# Reading the interface between a minibinder and Cas2

Our target is the CRISPR-associated endoribonuclease Cas2 from Actinomycetota: MRTRYLLCYDVRDASRLRRTAKVAETWGYRLQYSIFICDLSAMERAWLERSLREVLDLGADYAVLVDLGPPGRSSAGRITWVSGSARLPAPGEATVV

We start from this 85-residue minibinder: MEELLKLLKEELEKDKDEYAVITLQAAIVFVENGQVRSPKAIKALSEFLELVKKIREEYGDKVTDEENKKIGKAFMKFLKEIKNQ

Predicted starting complex, target first:
Amino acid sequence: MRTRYLLCYDVRDASRLRRTAKVAETWGYRLQYSIFICDLSAMERAWLERSLREVLDLGADYAVLVDLGPPGRSSAGRITWVSGSARLPAPGEATVV
Amino acid sequence: MEELLKLLKEELEKDKDEYAVITLQAAIVFVENGQVRSPKAIKALSEFLELVKKIREEYGDKVTDEENKKIGKAFMKFLKEIKNQ
Repeated sequence: MRTRYLLCYDVRDASRLRRTAKVAETWGYRLQYSIFICDLSAMERAWLERSLREVLDLGADYAVLVDLGPPGRSSAGRITWVSGSARLPAPGEATVV
Repeated sequence: MEELLKLLKEELEKDKDEYAVITLQAAIVFVENGQVRSPKAIKALSEFLELVKKIREEYGDKVTDEENKKIGKAFMKFLKEIKNQ
């Protein structure tokens, strides 16, 4: 089963930009400059995310995958940022206020 | 924000120009996931929506690559504001 994703990225270096575009072209087709449509299985999405992390400078660049699945479906997991060194809290991590 | 989501969905239902449909779908995902919070992000989203409406009104079924580039630029500006929240 494949899901359609919008891949958007902002890459600050010409060399990394070219490499990022080649990764995106492997899995999808270009709509505009840094905006691609990718039809991916769950395994292919994970592969794409890994490939992007290998090419991007996660401190300076970012990428986002937006789940464009069937209309009316909503979930917290429909947006995946592939961004720099920002660390998200672990699930269940206690916060003392 | 519910009002803006309603307007985005109404514009999506027009089902004109595949590029606009795709970027509207993506914008709706951000809104439905509670990711549009700052005044700047709300403004950028509103500007994106108004641009899509203007282009569709002016060009109908004849939207060109040049107009789609403008839509893409507005959408990327919105994403930048989301990132910067």

The site lies on the target's β-strands, where Leu6, Cys8, Leu31, Ile35, Ile37, Val66 and Ile79 form a nonpolar surface alongside Tyr62 and Trp81. The binder covers it with helices 2 and 4 and a loop. Every structure and outcome here is a computed prediction, untested by experiment.

Each swap is made in the binder, and each mutant is compared with the template, the best design so far.

## A26Q/F30Y

On helix 2, Ala26 rests on the target's Val66, and Phe30 on its Val66, Ile79 and Trp81. Is A26Q/F30Y likely to make the binder stickier?

No, it is predicted to be far less sticky, with no reliable binding arrangement. Extra bulk and polarity may suit this oily patch poorly, though we cannot separate the two swaps.

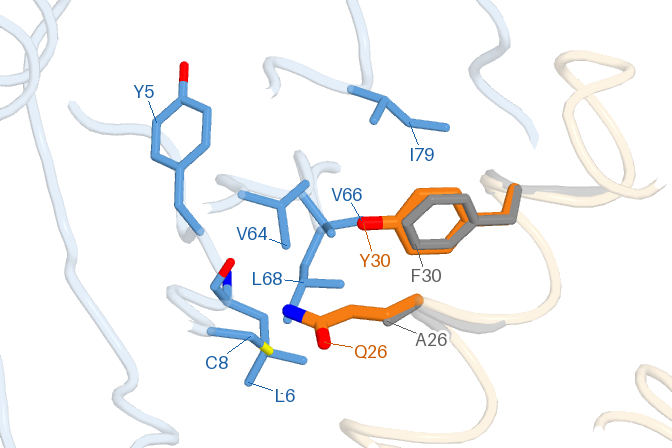
A26Q/F30Y near the target's Val66 and Ile79, with old side chains gray, new ones orange and target residues blue. These views use one predicted model apiece and draw its polar contacts as dashes; the text counts only contacts that most of the models share.

## F30M/N68G

Phe30 spans that same patch, while Asn68 on helix 4 grazes the target's Gln32. What do you think: does F30M/N68G hold the target more firmly?

No, the modelled grip is about as firm, so the template stays. Met30 keeps only the target's Ile79, and Gly68 still grazes its Gln32. The binder's Gln35 gains a hydrogen bond to target Trp81 as its Lys69 leaves target Gln32, so gains may offset losses.

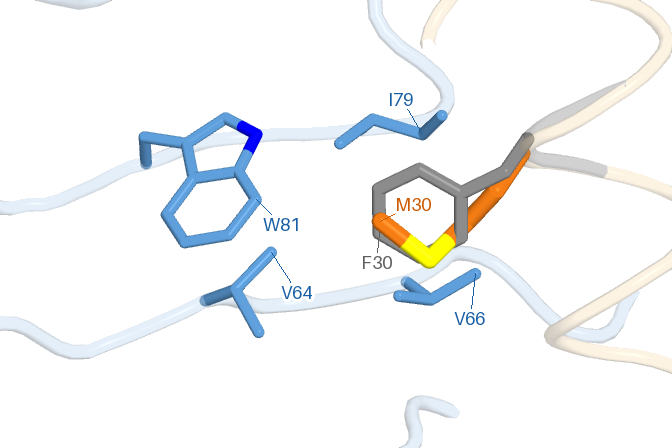
F30M beside the target's Val64, Val66, Ile79 and Trp81.

## Q25L/F75Y

Gln25 on helix 2 brushes the target's Leu68, and Phe75 on helix 4 sits against its Leu6 and Cys8. How is binding affected by Q25L/F75Y?

Very negatively, the prediction says, and the binder's placement becomes uncertain. Burying tyrosine's hydroxyl could be costly, but Leu25 may share the blame.

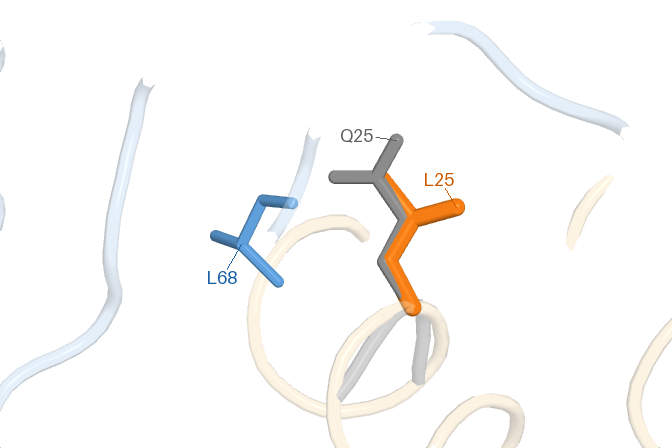
Q25L beside the target's Leu68.

## A26I

Return to Ala26, whose methyl group meets the target's Val66. Does A26I improve complementarity?

No, predicted binding worsens sharply, and no dependable complex emerges. Since isoleucine is also nonpolar, size is the likely trouble, which would fit the earlier glutamine mutant too.

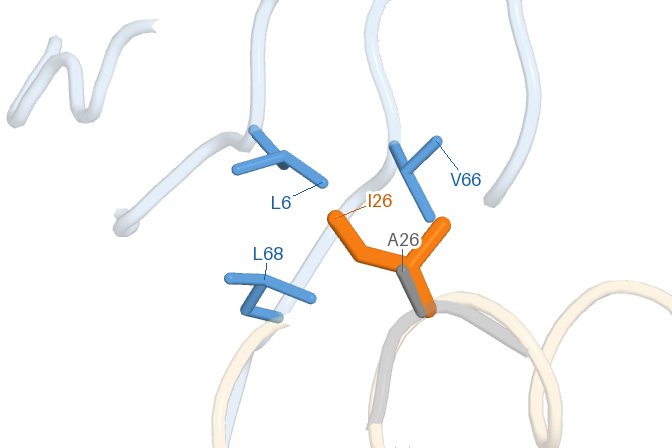
A26I near the target's Leu6, Val66 and Leu68.

## Q35L

The loop residue Gln35 leans on the target's Ile79. True or false: Q35L would outperform the template.

False, the two are predicted to roughly tie. Leu35 touches the target's Ile79 and Ala90, and binder Lys73 reaches target Tyr33. The added contacts bring no clear advantage, and the swap is dropped.

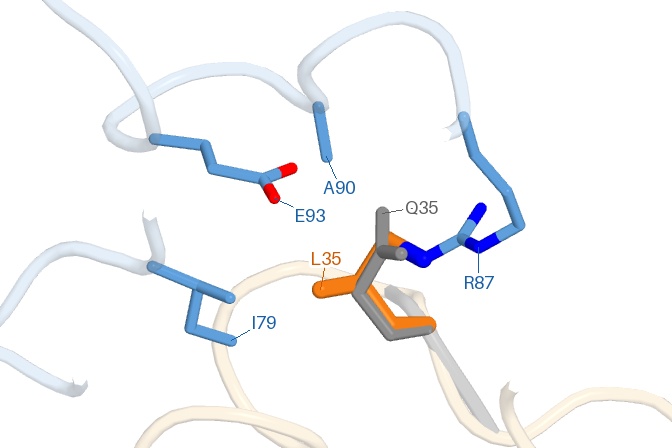
Q35L with the target's Ile79 and Ala90.

## Q25E

Gln25 has only glancing contact with the target's Leu68. Is Q25E likely to make the binder stickier?

No, predicted stickiness is essentially unchanged. Glu25 skims the same leucine, though binder Lys69 loses target Gln32. This position is probably exposed enough to accept a charge.

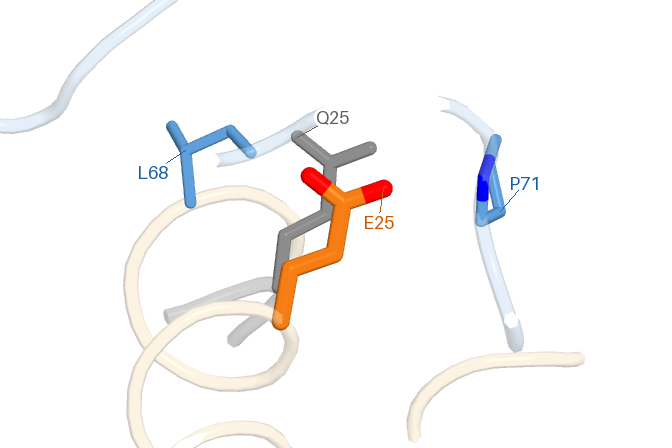
Q25E near the target's Leu68 and Pro71.

## F75L

Phe75 lies against the target's Leu6 and Cys8. I'm curious whether you expect F75L to hold the target more firmly.

The computed hold is about as firm as before, so phenylalanine stays. Leu75 only brushes the target's Leu6, Cys8 and Ile35, while binder Glu18 gains a salt bridge to target Arg4. The ring seems dispensable, perhaps because that bridge compensates.

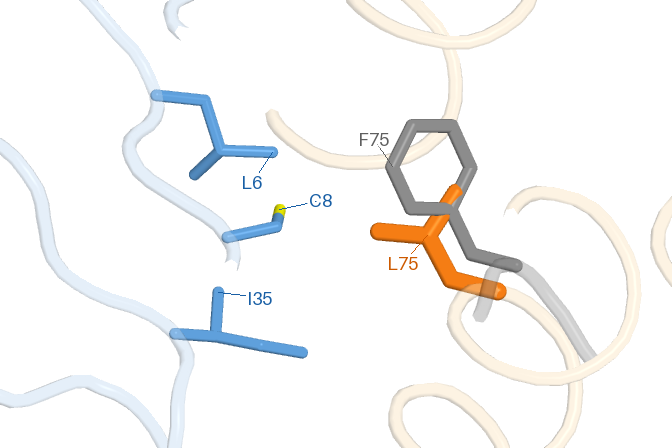
F75L facing the target's Leu6, Cys8 and Ile35.

## L79Q

Leu79 on helix 4 covers the target's Cys8. How does L79Q affect binding?

Negatively, and by a wide predicted margin, leaving no trustworthy pose. Glutamine is close to leucine in size, so the likely cost is taking a polar amide out of water.

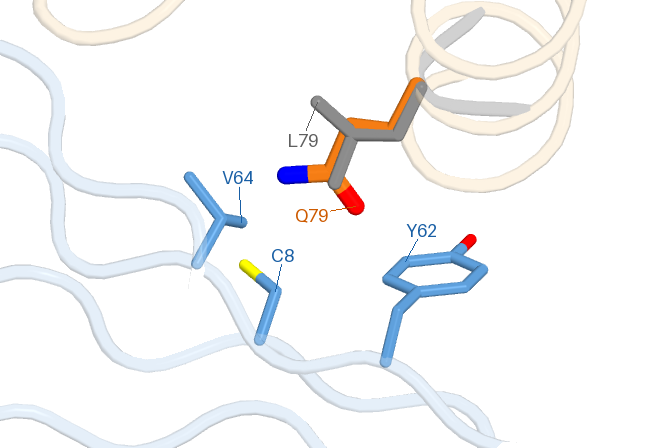
L79Q near the target's Cys8, Tyr62 and Val64.

## F30S

Phe30 bridges the target's Val66, Ile79 and Trp81. Does F30S give a better fit?

No, modelled binding becomes far worse, and the binder finds no convincing seat. Methionine was tolerated here, which suggests that small, polar serine offers too little nonpolar surface.

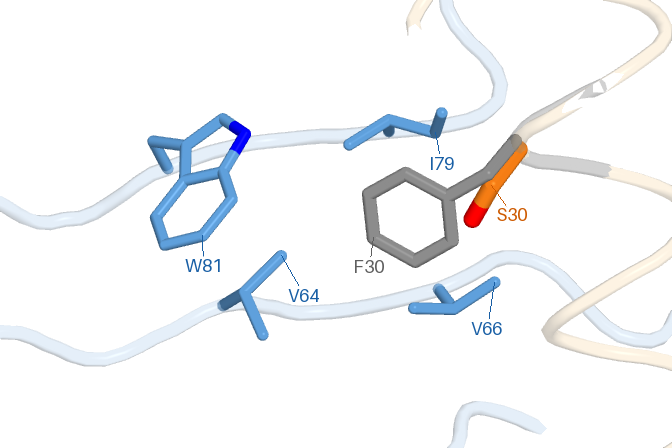
F30S opposite the target's Val66, Ile79 and Trp81.

## E18R/L79W

Glu18 on helix 2 lightly touches the target's Arg4 and Tyr29, and Leu79 meets its Cys8. True or false: E18R/L79W would beat the template.

False, it is predicted to underperform, with contacts too uncertain to read. Arg18 might repel the target's Arg4, or tryptophan might crowd the sheet.

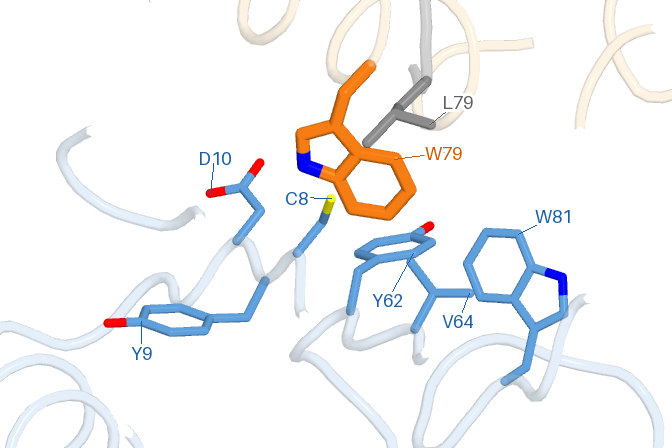
L79W among the target's Cys8, Tyr62, Val64 and Trp81.

## L79P

Consider Leu79 again, set within a helix and facing the target's Cys8. Is L79P likely to make the binder stickier?

No, it is expected to be much less sticky, and its docking is unresolved. Proline lacks the backbone hydrogen that a helix uses for bonding, so it probably distorts helix 4.

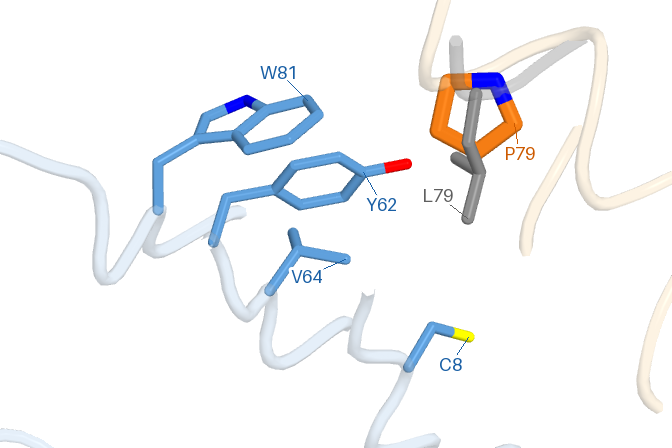
L79P near the target's Cys8, Tyr62 and Trp81.

## T23L

Thr23 on helix 2 makes no lasting contact with the target. I'd welcome your guess: does T23L leave the target bound more firmly?

Yes, far more firmly in the prediction. Leu23 reaches the target's Leu6, plausibly filling a nonpolar gap, and leucine also suits a helix better than threonine does. This mutant becomes the template.

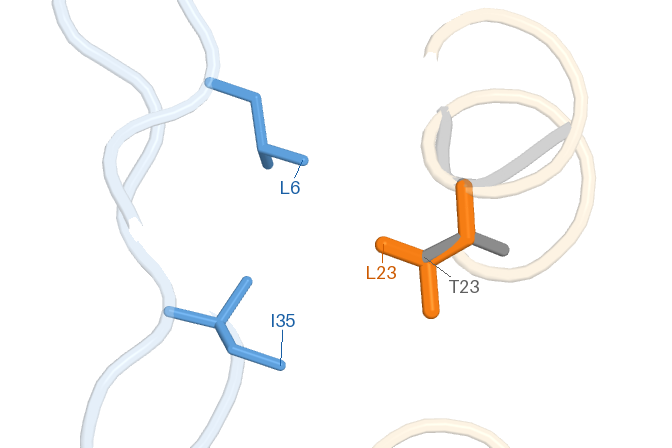
T23L beside the target's Leu6 and Ile35.

## Y19T/L79V

Tyr19 on helix 2 lies over the target's Leu31 and Gln32, and Leu79 over its Cys8. How is binding affected by Y19T/L79V?

Positively, as computed. Thr19 retains only faint contact, while Val79 now meets the target's Tyr62 and Trp81. Binder Leu23 adds target Leu31, although binder Phe30 loses target Trp81. Smaller side chains may let the helices settle better, but neither swap earns the credit alone. Both join T23L in the template.

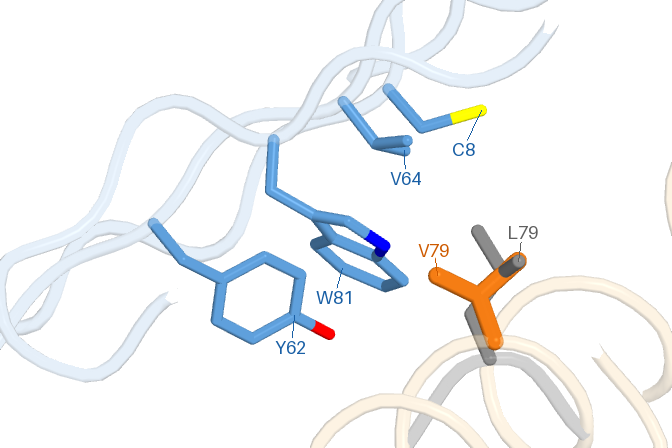
L79V with the target's Cys8, Tyr62, Val64 and Trp81.

## M76R/V79E

On helix 4, Met76 presses against the target's Cys8 and Ile35, and Val79 against its Tyr62 and Trp81. Does M76R/V79E improve complementarity?

No, predicted binding worsens greatly, with no credible arrangement left. Charges prefer water, and this pair would probably be buried against a largely nonpolar surface.

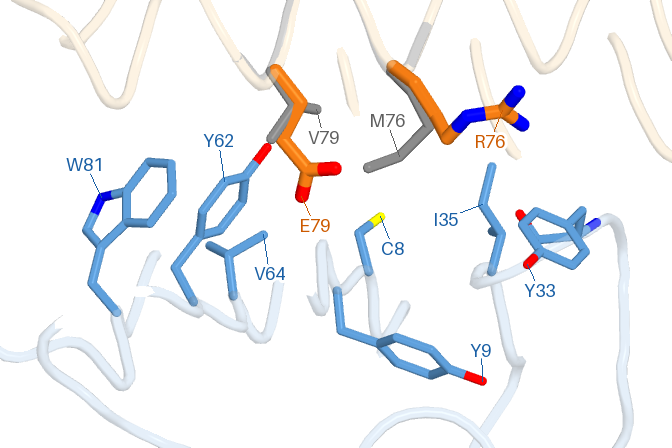
M76R/V79E facing the target's Cys8, Ile35, Tyr62 and Trp81.

## Q35F

In the current template, Gln35 touches the target's Ile79 and also hydrogen-bonds to its Trp81. True or false: Q35F would outperform the template.

False, it is expected to underperform. Phe35 contacts the target's Ile79, Pro89, Ala90 and Pro91, and binder Arg37 bonds to that alanine's backbone. But the tryptophan bond disappears, and binder Asn33 leaves target Ile79. Those losses may dominate, and leucine was perhaps harmless earlier because that template had no such bond to lose.

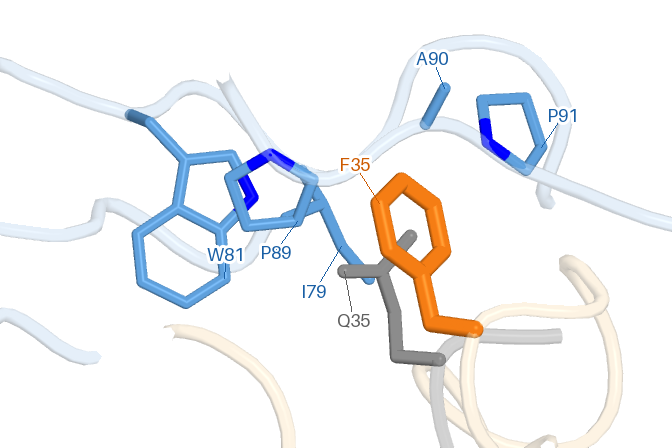
Q35F near the target's Ile79, Trp81, Pro89, Ala90 and Pro91.

## Q35F/K83R

Gln35 engages the target's Ile79 and Trp81, while Lys83 on helix 4 lies along its Tyr62 and Trp81. Is Q35F/K83R likely to be stickier?

No, the prediction is less sticky. Arg83 keeps lysine's partners and adds a hydrogen bond to the target's Ser83. Phe35 touches only target Ile79, which binder Asn33 again lets go. The new bond apparently cannot repay the losses around the loop.

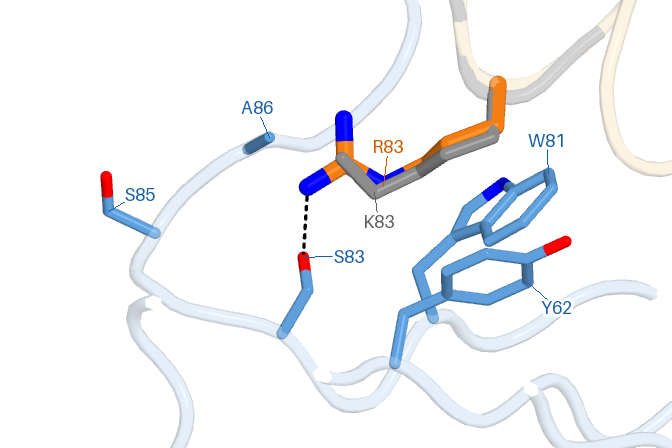
K83R beside the target's Tyr62, Trp81 and Ser83.

## T19G/Q25W

Thr19 skims the target's Leu31 and Gln32, and Gln25 its Leu68. Would you say T19G/Q25W holds the target more firmly?

No, the modelled hold is far weaker. Gly19 grazes the target's Leu31, and Trp25 settles on its Leu68 and Arg73. The binder's Asn33 and Gln35 also reach the target's Gly77 backbone and Leu88. However, binder Val29, Val79 and Ile82 lose target Arg78, Tyr62 and Trp81, respectively. Tryptophan may tilt the binder, or glycine may loosen helix 2.

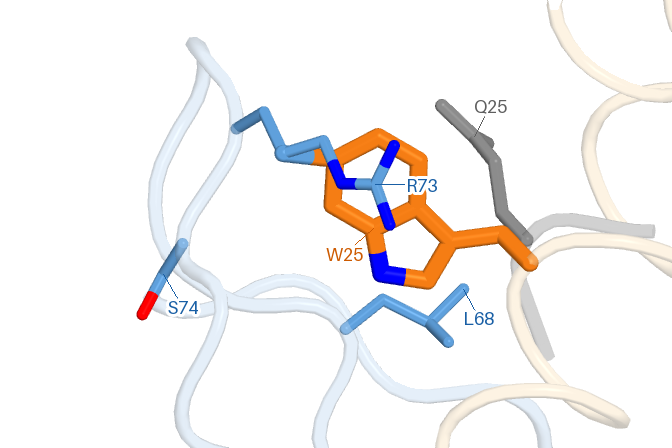
Q25W near the target's Leu68, Arg73 and Ser74.

## E18Y/Q35H

Glu18 now hydrogen-bonds to the target's Tyr29 and rests on its Leu31, while Gln35 holds its Ile79 and Trp81. How does E18Y/Q35H affect binding?

Negatively, according to the prediction. Tyr18 keeps glutamate's partners, bonds to the target's Arg4 and touches its Ile37. His35 keeps target Ile79 but lacks the tryptophan bond, and binder Val29 and Asn33 lose target Arg78 and Ile79, respectively. The resemblance to Q35F points toward position 35, without proving it.

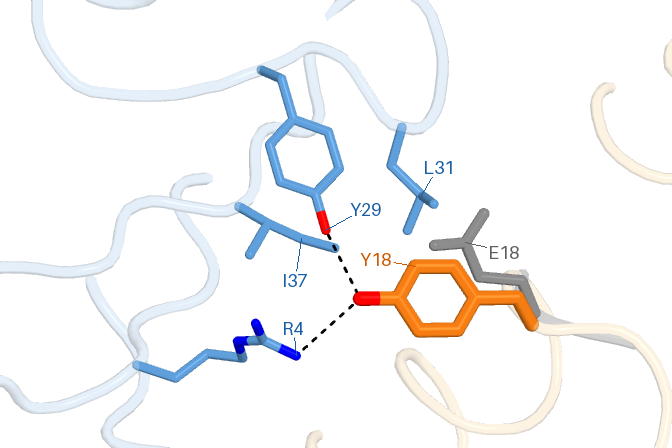
E18Y among the target's Arg4, Tyr29, Leu31 and Ile37.

## What Cas2 asks of a binder

The best design carries Y19T/T23L/L79V. It has a confidently modelled interface and is predicted to bind far better than the starting design.

Its sequence is: MEELLKLLKEELEKDKDETAVILLQAAIVFVENGQVRSPKAIKALSEFLELVKKIREEYGDKVTDEENKKIGKAFMKFVKEIKNQ

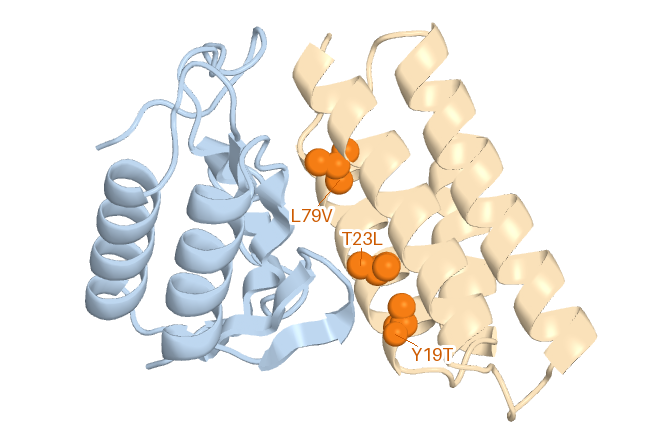
The final complex, with the target pale blue, the binder pale orange and the Y19T/T23L/L79V side chains as orange spheres.

The predictions favor nonpolar side chains sized to fit the target's sheet. On the binder's helix 2, Ile22, Leu23, Val29 and Phe30 carry the interface, with leucine at 23 the clearest single gain. On helix 4, Phe75 and Met76 cover the area around the target's Cys8, while the binder's Val79, Ile82 and Lys83 gather at target Trp81. Valine at 79 is supported only together with threonine at 19.

Polar binder residues are favored where they have partners: Glu18 with the target's Tyr29, Asn33 with its Ser75 backbone, and especially Gln35 with its Trp81.

The predictions argue for keeping binder position 26 small and 30 large and nonpolar, and against polarity or proline at 79 or paired charges at 76 and 79. They also discourage extra contacts at the rim when these cost packing or hydrogen bonds that the binder already has.